# Designing an antibody Fv against a phage tail assembly protein from Chromobacterium

The target is the phage tail assembly protein from Chromobacterium, possibly a single domain of it.

Target sequence: MAVKEYQLSAPIEAHGETLTVLSLSQPTNRQVQEIGMLPYRVSDDGTPQPLPQWCARYIAKSASIPPSSVDQIALHDFNELCWAMVGFFMKPESKP

Starting design, an antibody Fv, with residues numbered sequentially along each chain: VH: EVQLVQSGAEVKKPGESLKISCKGSGYNFTSSYIGWVRQMPGEGLEWLGIIYPRNSDTKYSPSFQGQVTISVDKSINTAYLHWSSLKASDTAMYFCARTGSDALPGGIVPGYFDPWGQGTLVTVSS VL: EIQMTQSPSTLSASVGDRVTITCRASQSPFFFLAWYQQKPGKAPKLLIYKADELESGVPSRFSASGSGTEFTLTISGLQPDDFATYYCQQNFFWTYAFGQGTKVEIK

Folding the sequences together gives this model.
């Protein structure tokens, strides 16, 4: 399972510990089904746009932290993390 | 195998028109954008614009808007870069490359340039 | 539009060295960042996509990292085949600006 580390710009509290780094796991199909919504929508020009409410649920599952800990994430980190969640659904065009 | 094959080198005089081509094969031509990139002699890479062959939606780099025309003939899987009146400063290597695709469910993923065509050298001299 | 500034412009290194090339963005391109290698007389070749993912067939001595506005490409154990110019590129929705390039010269 792919795991990416994200360095937070400010620490958060999760599970009684102070975290400065999040370990982000790729969402499983079961987790996607449990949330019930993709973390993005497609705009009129065909581009994905993150859905912050749903991205927050993906961040919590991906980093194994409670939703209240996601609320503590600095806004610019949260913005970066939202795109990271959408990124798990993207695969670049394969070459031959 | 995915390939982009460009038309051959061109030697032109200022004021002449020119259209160079980029033919795609080995993939669904209409499912990805084609981009054009310029490299002036001894210099770095500069993107010119991209086009989506399915509907000819075209976006140009602000630095090059109005200077060239990008078009496509999807019936022959070919993209074009066109000058109505060449200048000596248009002397450069021109690459096409595939970018952007509809790989994200229901949407288009902004792509990286892969693969690239072999390049077309355009020389404009009096 | 997101502008990319690359450093250094040129570097000289020996076979076996670890070299690092830095690219800074005027605002975050998030993961929409790629690295390319170009050898003289050839088309560029994709090395890294999505900021840190290695393209298929690229040697594992290449790696990349970064987030926000600062990104790096690292070559661990430089080989003679790595003499080339390297470019970063942001590809944040409908813009595709490149860095100025870094020429790697092997002593």
């Amino acid at each position: 399972m792919a795991v990416k580390e994200y360095q937070l710009s400010a620490p958060i509290e999760a599970h009684g510990e102070t975290l400065t780094v999040l370990s982000l796991s790729q969402p499983t199909n079961r987790q996607v089904q449990e949330i019930g919504m993709l973390p993005y929508r497609v705009s009129d020009d065909g581009t994905p746009q993150p859905l912050p409410q749903w991205c927050a649920r993906y961040i919590a599952k991906s980093a194994s932290i409670p939703p209240s800990s996601v609320d503590q994430i600095a806004l610019h980190d949260f913005n970066e993390l939202c795109w990271a969640m959408v990124g798990f659904f993207m695969k670049p065009e394969s070459k031959p | 195998e995915v390939q982009l094959v460009q038309s051959g080198a061109e030697v032109k005089k200022p004021g002449e028109s020119l259209k160079i081509s980029c033919k795609g094969s080995g993939y669904n031509f209409t499912s990805s954008y084609i981009g054009w990139v310029r490299q002036m002699p001894g210099e770095g890479l500069e993107w010119l614009g991209i086009i989506y062959p399915r509907n000819s939606d075209t976006k140009y780099s602000p630095s090059f808007q109005g200077q060239v025309t990008i078009s496509v003939d999807k019936s022959i899987n070919t993209a074009y870069l066109h000058w109505s009146s060449l200048k000596a400063s248009d002397t450069a290597m021109y690459f096409c490359a595939r970018t952007g695709s509809d790989a994200l469910p229901g949407g288009i993923v902004p792509g990286y340039f892969d693969p690239w065509g072999q390049g077309t050298l355009v020389t404009v001299s009096s | 539009e997101i502008q990319m500034t690359q450093s250094p412009s040129t570097l000289s290194a020996s076979v076996g060295d670890r070299v690092t090339i830095t690219c800074r963005a005027s605002q975050s391109p998030f993961f929409f960042l790629a690295w390319y290698q170009q050898k003289p007389g050839k088309a560029p070749k994709l090395l890294i996509y999505k900021a840190d993912e290695l393209e298929s067939g690229v040697p594992s001595r290449f790696s990349a990292s970064g987030s926000g506005t600062e990104f790096t490409l690292t070559i661990s154990g430089l080989q003679p085949d790595d003499f080339a110019t390297y470019y970063c590129q942001q590809n944040f929705f409908w813009t595709y600006a490149f860095g100025q390039g870094t020429k790697v010269e092997i002593k």

Everything below, structures and outcomes alike, was computed by a model that scores predicted interfaces; nothing was measured.

1. The first substitution was VL Phe31→Ser, in CDR-L1. It ranked far worse in silico, so the starting design remained the running best. Phe31 had packed against Trp83, Gly87 and Met90 of the target. With serine there, the model could not place the binder reliably, so there are no new contacts to compare. A likely reason is that serine is too small and polar to replace an aromatic ring on a largely hydrophobic patch.

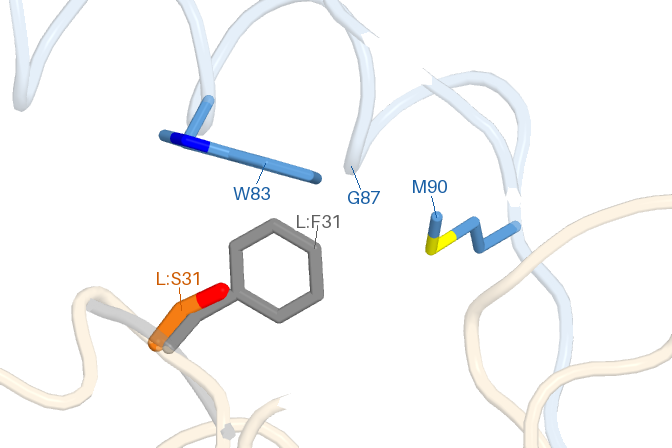
VL Phe31→Ser, with the old side chain in gray, the new one in orange and target residues Trp83, Gly87 and Met90 in blue; the variant is laid onto the earlier design's pose. These views use one predicted model apiece and draw its polar contacts as dashes; the text counts only contacts that most of the models share.

2. Next came VL Glu55→Lys, in CDR-L2. This variant underperformed the running best by a wide margin in silico and was not carried forward. Glu55 had made only marginal contact with the target's Lys95, and the lysine variant again had no trustworthy predicted pose. The change does put a positive charge where a negative one had faced a target lysine, so repulsion is a plausible cause.

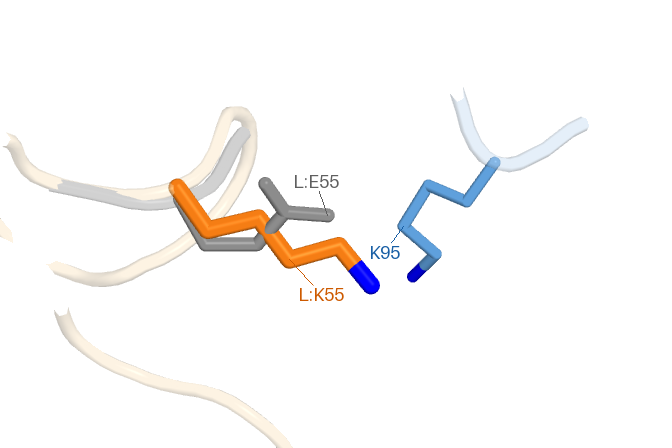
VL Glu55→Lys near target residue Lys95, with the variant laid onto the earlier design's pose.

3. In the third step, VH Asp102→Tyr altered CDR-H3. The variant outperformed the starting design in silico and became the running best. Asp102 had no steady contact with the target, whereas Tyr102 packed on Met90. Nearby, VH Ser101 gained a backbone-to-backbone hydrogen bond with Glu93 and VL Lys50 packed on Gly87, while VH Leu104 lost its contact with Phe89. The gain probably reflects an aromatic side chain finding a hydrophobic partner that an aspartate could not use.

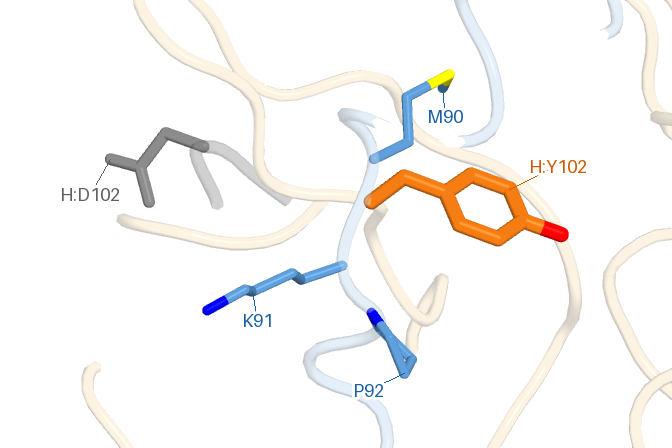
VH Asp102→Tyr with target residues Met90, Lys91 and Pro92, the old binder laid onto the new pose.

4. VL Phe31→Val returned to the CDR-L1 position of step 1. The result was essentially level with the running best, which was kept. Valine held the packing on Met90 but gave up Trp83 and Gly87. Some contacts appeared elsewhere, including VH Tyr102 on Lys91 and VH Leu104 on Phe89. Unlike serine, valine is hydrophobic, which may be why this smaller side chain was tolerated in the prediction.

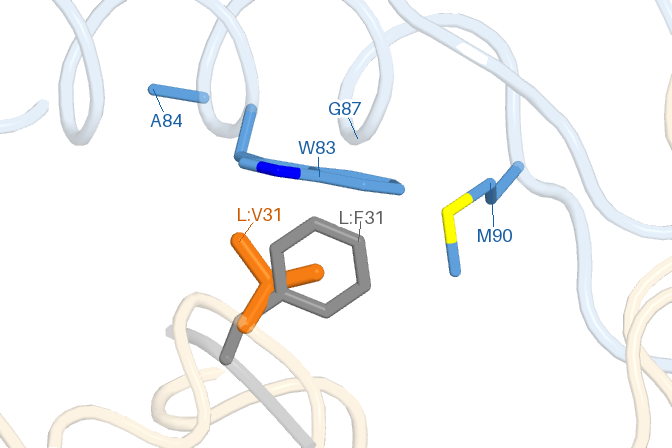
VL Phe31→Val with target residues Trp83, Ala84, Gly87 and Met90.

5. The substitution here was VH Tyr112→Thr, late in CDR-H3. It ranked worse than the running best and was set aside. Tyr112 had only grazed Pro92 and Ser94. Thr112 looked busier on paper: it packed on Glu93 and hydrogen-bonded to it through both backbone and side chain. Yet VH Val109 lost its packing on Met90, and VL Glu53 lost its salt bridge with Lys4. Those losses may have outweighed the local gains.

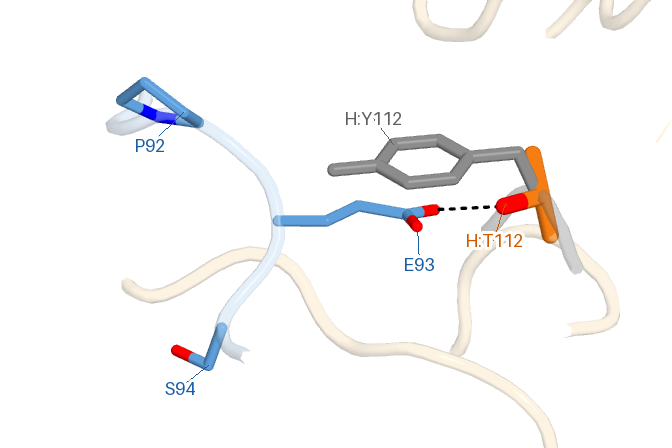
VH Tyr112→Thr with target residues Pro92, Glu93 and Ser94.

6. Three VL substitutions were made together: Ser28→Val in CDR-L1, Tyr49→Phe in the framework and Glu55→Thr in CDR-L2. The combination ranked far worse, leaving the running best unchanged. Ser28 had hydrogen-bonded to Glu80 and Tyr49 had packed on Pro92, while Glu55 had no steady contact. The variant had no dependable pose, so the harm cannot be assigned to one change. Valine's inability to hydrogen-bond through its side chain to Glu80 is one possible contributor.

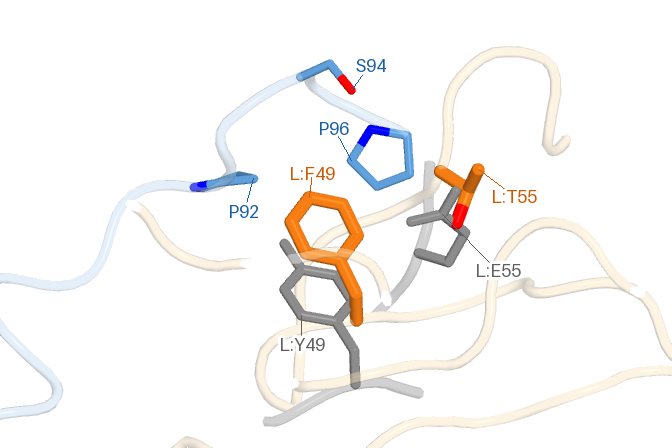
VL Tyr49→Phe and Glu55→Thr with target residues Pro92, Ser94 and Pro96.

7. This step combined VH Val109→Leu and VH Tyr112→Phe, both in CDR-H3, with VL Phe30→His in CDR-L1. Together they outperformed the running best in silico, and all three were carried forward. Leu109 kept the packing on Pro48 but lost Met90. Phe112 packed on Pro92 and Lys95, which Tyr112 had not done firmly. His30 exchanged packing on Asn79 and Glu80 for hydrogen bonds to Glu80 and Trp83, and still packed on Trp83. VH Tyr102 also reached Lys91 and Pro92, although VH Pro105 lost its backbone hydrogen bond to Tyr40. Histidine's ability to hydrogen-bond beside an acidic residue may have helped, but the three effects were not separated.

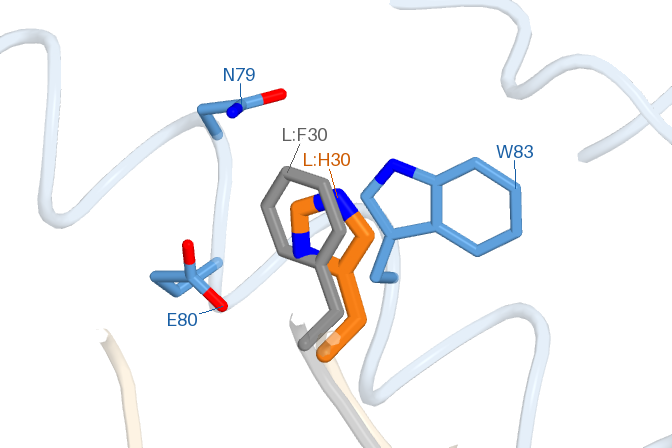
VL Phe30→His with target residues Asn79, Glu80 and Trp83.

8. VH Arg98→Leu, VH Ala103→Gly and VL Phe93→Gly were tried as a set, the first two in CDR-H3 and the last in CDR-L3. The set ranked far worse and was dropped. Arg98 had touched Ser94 only lightly, and Leu98 had no steady contact. Gly103 lost Ala103's packing on Glu93 but formed a backbone-to-backbone hydrogen bond with Lys91. The clearest loss was at position 93, where Phe93 had packed on Thr47, Pro48 and Trp83 and glycine, lacking a side chain, reached nothing. That probably mattered, though the trial does not isolate it.

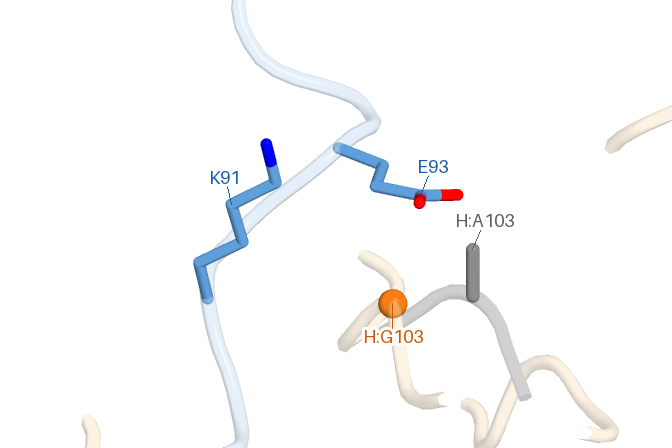
VH Ala103→Gly with target residues Lys91 and Glu93.

9. Another trio followed: VH Arg98→His, VL Tyr49→Glu and VL Phe93→Pro. It underperformed the running best, which stayed in place. His98 made no steady contact. Glu49 barely reached Pro92, where Tyr49 had packed on both Pro92 and Lys95. Pro93 kept Thr47 but lost Pro48 and Trp83. The loss of two aromatic rings from the interface is a reasonable explanation, with no way to divide the blame.

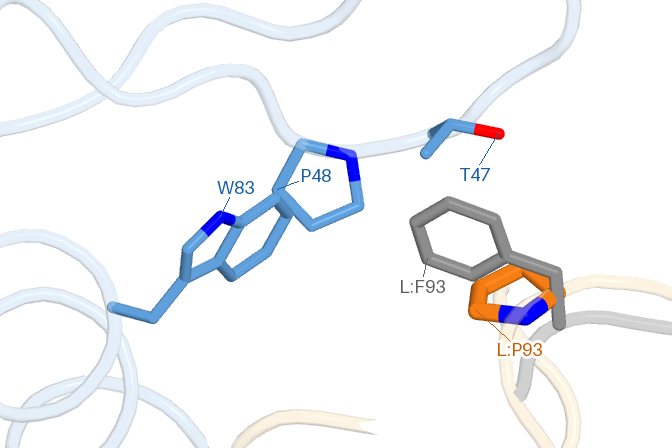
VL Phe93→Pro with target residues Thr47, Pro48 and Trp83.

10. VH Ala103→Ser was a single substitution in CDR-H3. It ranked far worse, and alanine was retained. This is hard to read from the local contacts: Ser103 still packed on Glu93, and added a hydrogen bond to it and a backbone-to-backbone one with Lys91. Elsewhere, VH Tyr102 lost Lys91, VH Pro105 lost Val42 and VL Lys50 lost Pro92. A small shift of the loop could be responsible, but the contacts do not settle it.

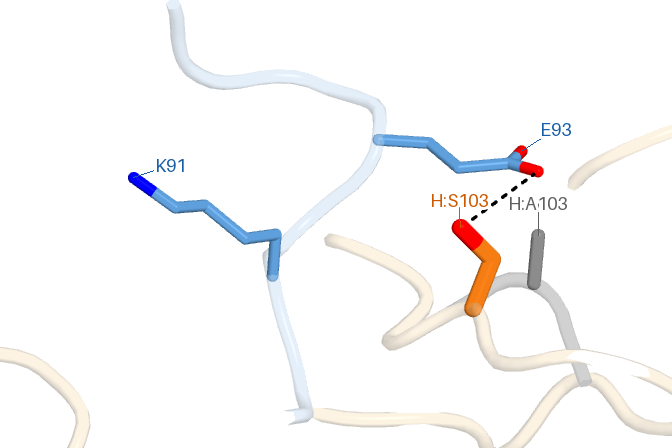
VH Ala103→Ser with target residues Lys91 and Glu93.

11. VH Ser101→Asp was combined with VL Phe31→Trp and VL Phe32→Leu. The outcome was far worse in silico, and none of the three was kept. Asp101 preserved the backbone-to-backbone hydrogen bond with Glu93. Trp31 moved to Tyr6, Trp83 and Ala84, with a side-chain hydrogen bond to the backbone of Glu80, but lost Gly87 and Met90. Leu32 kept Met90 and lost Trp83. Placing an aspartate beside the target's Glu93 may have added repulsion, although any of the three could have contributed.

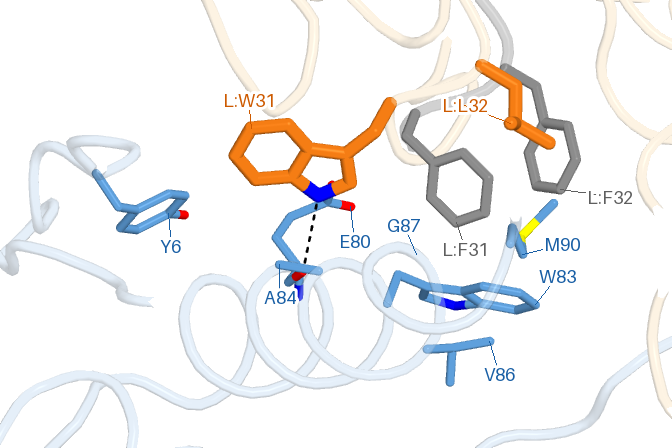
VL Phe31→Trp and Phe32→Leu with target residues Tyr6, Glu80, Trp83, Ala84, Val86, Gly87 and Met90.

12. The substitution was VL Phe92→Lys, in CDR-L3. It ranked far better than the running best and replaced it. Neither side chain had a steady contact with the target, so direct contact does not explain the size of the gain. The neighborhood changed modestly: VH Leu104 now packed on Val42 and VL Phe31 on Val86. One possibility is that a charged side chain suits this non-contacting position better than an exposed aromatic ring.

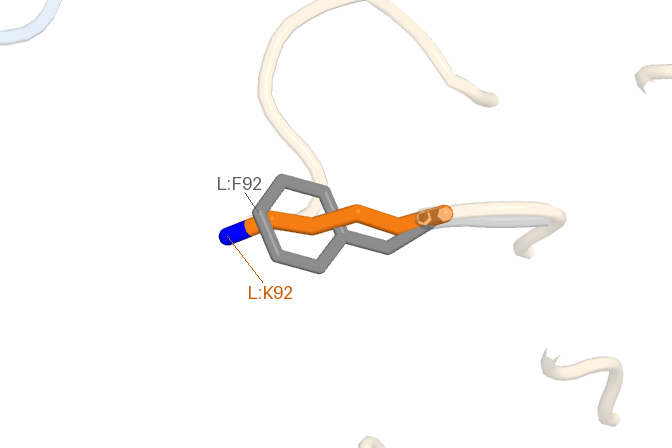
VL Phe92→Lys, with no target residue close enough to be drawn.

13. VL Ser28→Asn, Phe31→Tyr and Phe93→Tyr were introduced together. The variant ranked far worse, so the running best held. Before the change, Ser28 hydrogen-bonded to Glu80, Phe31 packed on Trp83, Val86, Gly87 and Met90, and Phe93 packed on Thr47, Pro48 and Trp83. No reliable pose was predicted afterwards. Adding polar hydroxyls at two tightly packed aromatic positions may have been costly, but the step cannot show which change did the damage.

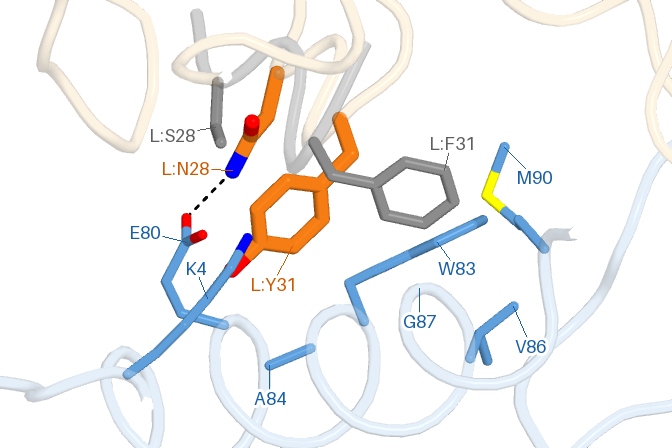
VL Phe31→Tyr and Ser28→Asn with target residues Lys4, Glu80, Trp83, Ala84, Val86, Gly87 and Met90.

14. VH Leu104→Lys tested a central position in CDR-H3. It ranked worse, and leucine stayed. Leu104 had packed on Val42, Pro48 and Met90. Lys104 kept Val42, packed on Gly46 and hydrogen-bonded to that glycine's backbone, but lost Pro48 and Met90. The new hydrogen bond apparently did not repay the lost hydrophobic packing.

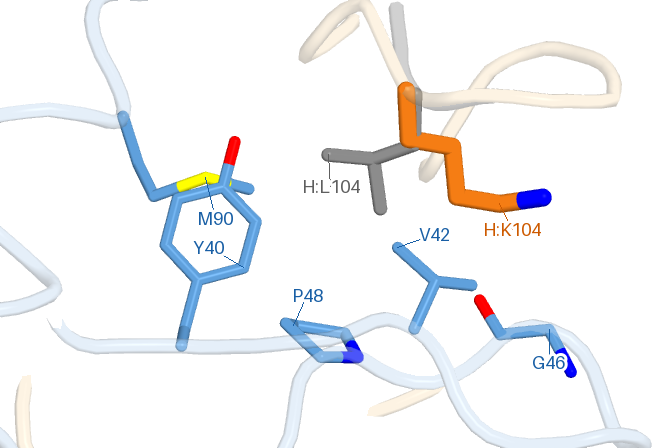
VH Leu104→Lys with target residues Tyr40, Val42, Gly46, Pro48 and Met90.

15. VH Leu104→Arg, VH Pro105→Leu and VL Glu53→Ala were made at once. The set fell far below the running best in silico and was rejected. Arg104 had no steady contact, Leu105 only brushed Val42, which Pro105 had packed against, and Ala53 could not form Glu53's salt bridge with Lys4. Losing both hydrophobic packing and a charge pair fits the result, without ranking the three losses.

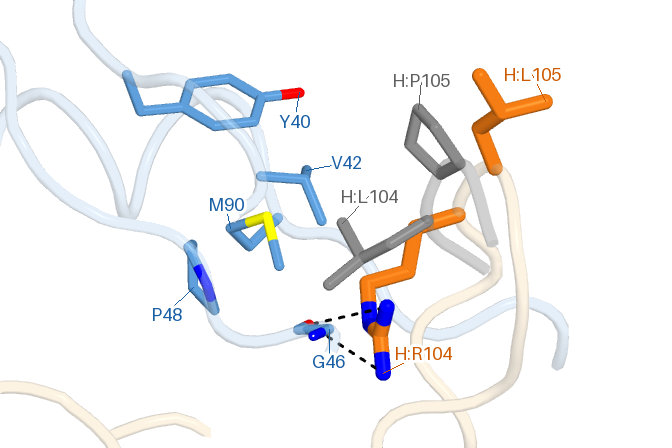
VH Leu104→Arg and Pro105→Leu with target residues Tyr40, Val42, Gly46, Pro48 and Met90.

16. The substitutions were VH Pro105→Gln, VH Leu109→Ile and VL His30→Phe, the last restoring the original residue. The combination ranked far worse and was not adopted. Gln105 packed on Tyr40 instead of Val42, and Ile109 still packed on Pro48. Phe30 regained Asn79 and packed on Glu80 and Trp83, but gave up histidine's hydrogen bonds to the latter two. That loss may have contributed, though the changes were not tested separately.

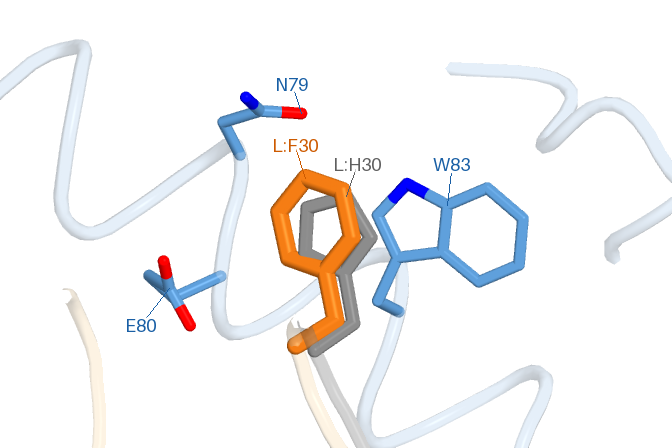
VL His30→Phe with target residues Asn79, Glu80 and Trp83.

The overall best was therefore the design from step 12, predicted to rank far better than the start. It carries VH Asp102→Tyr, Val109→Leu and Tyr112→Phe, and VL Phe30→His and Phe92→Lys.

Final design: VH: EVQLVQSGAEVKKPGESLKISCKGSGYNFTSSYIGWVRQMPGEGLEWLGIIYPRNSDTKYSPSFQGQVTISVDKSINTAYLHWSSLKASDTAMYFCARTGSYALPGGILPGFFDPWGQGTLVTVSS VL: EIQMTQSPSTLSASVGDRVTITCRASQSPHFFLAWYQQKPGKAPKLLIYKADELESGVPSRFSASGSGTEFTLTISGLQPDDFATYYCQQNKFWTYAFGQGTKVEIK

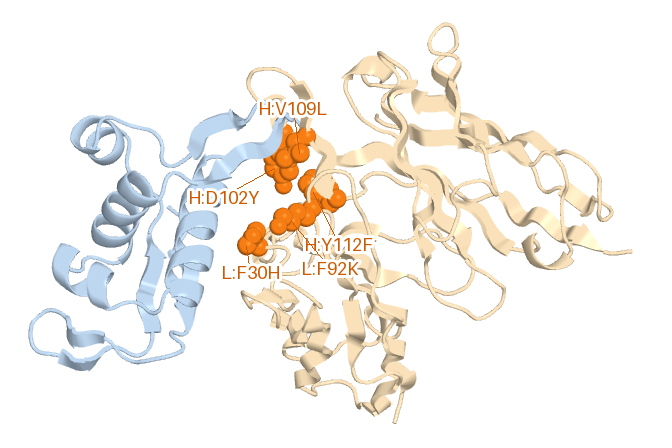
The whole final complex, with the target in pale blue, the binder in pale orange and the side chains that differ from the start as orange spheres.

What this target wants from a binder, as far as the predictions go, is a hydrophobic core with charges matched around it. In VL, they favor a hydrophobic residue at 31, against Trp83 and Met90: phenylalanine and valine ranked alike, while serine alone was far worse. Phenylalanine is also favored at 93, facing Thr47, Pro48 and Trp83, though its replacements were tested only in combinations. In VH, leucine is favored at 104 over lysine, and tyrosine at 102 over aspartate. Phenylalanine at 112 and histidine at VL 30 look promising, but they arrived together. Alanine at VH 103 is best left alone, even though the contacts do not say why.

Around that core, the predictions favor acidic VL side chains near the target's lysines: Asp52 and Glu53 pair with Lys4, and Glu55 with Lys95. Lysine at 55 was strongly disfavored. VL Ser28, which hydrogen-bonds to Glu80, is worth keeping, with the caution that it was never varied alone. VL 92 shows that a position without target contact can still matter, since lysine there ranked far better than phenylalanine. The main things to avoid are polar or charged replacements in the hydrophobic core, and like charges facing each other. A new hydrogen bond should not be taken as a gain by itself: several variants formed one and still ranked worse.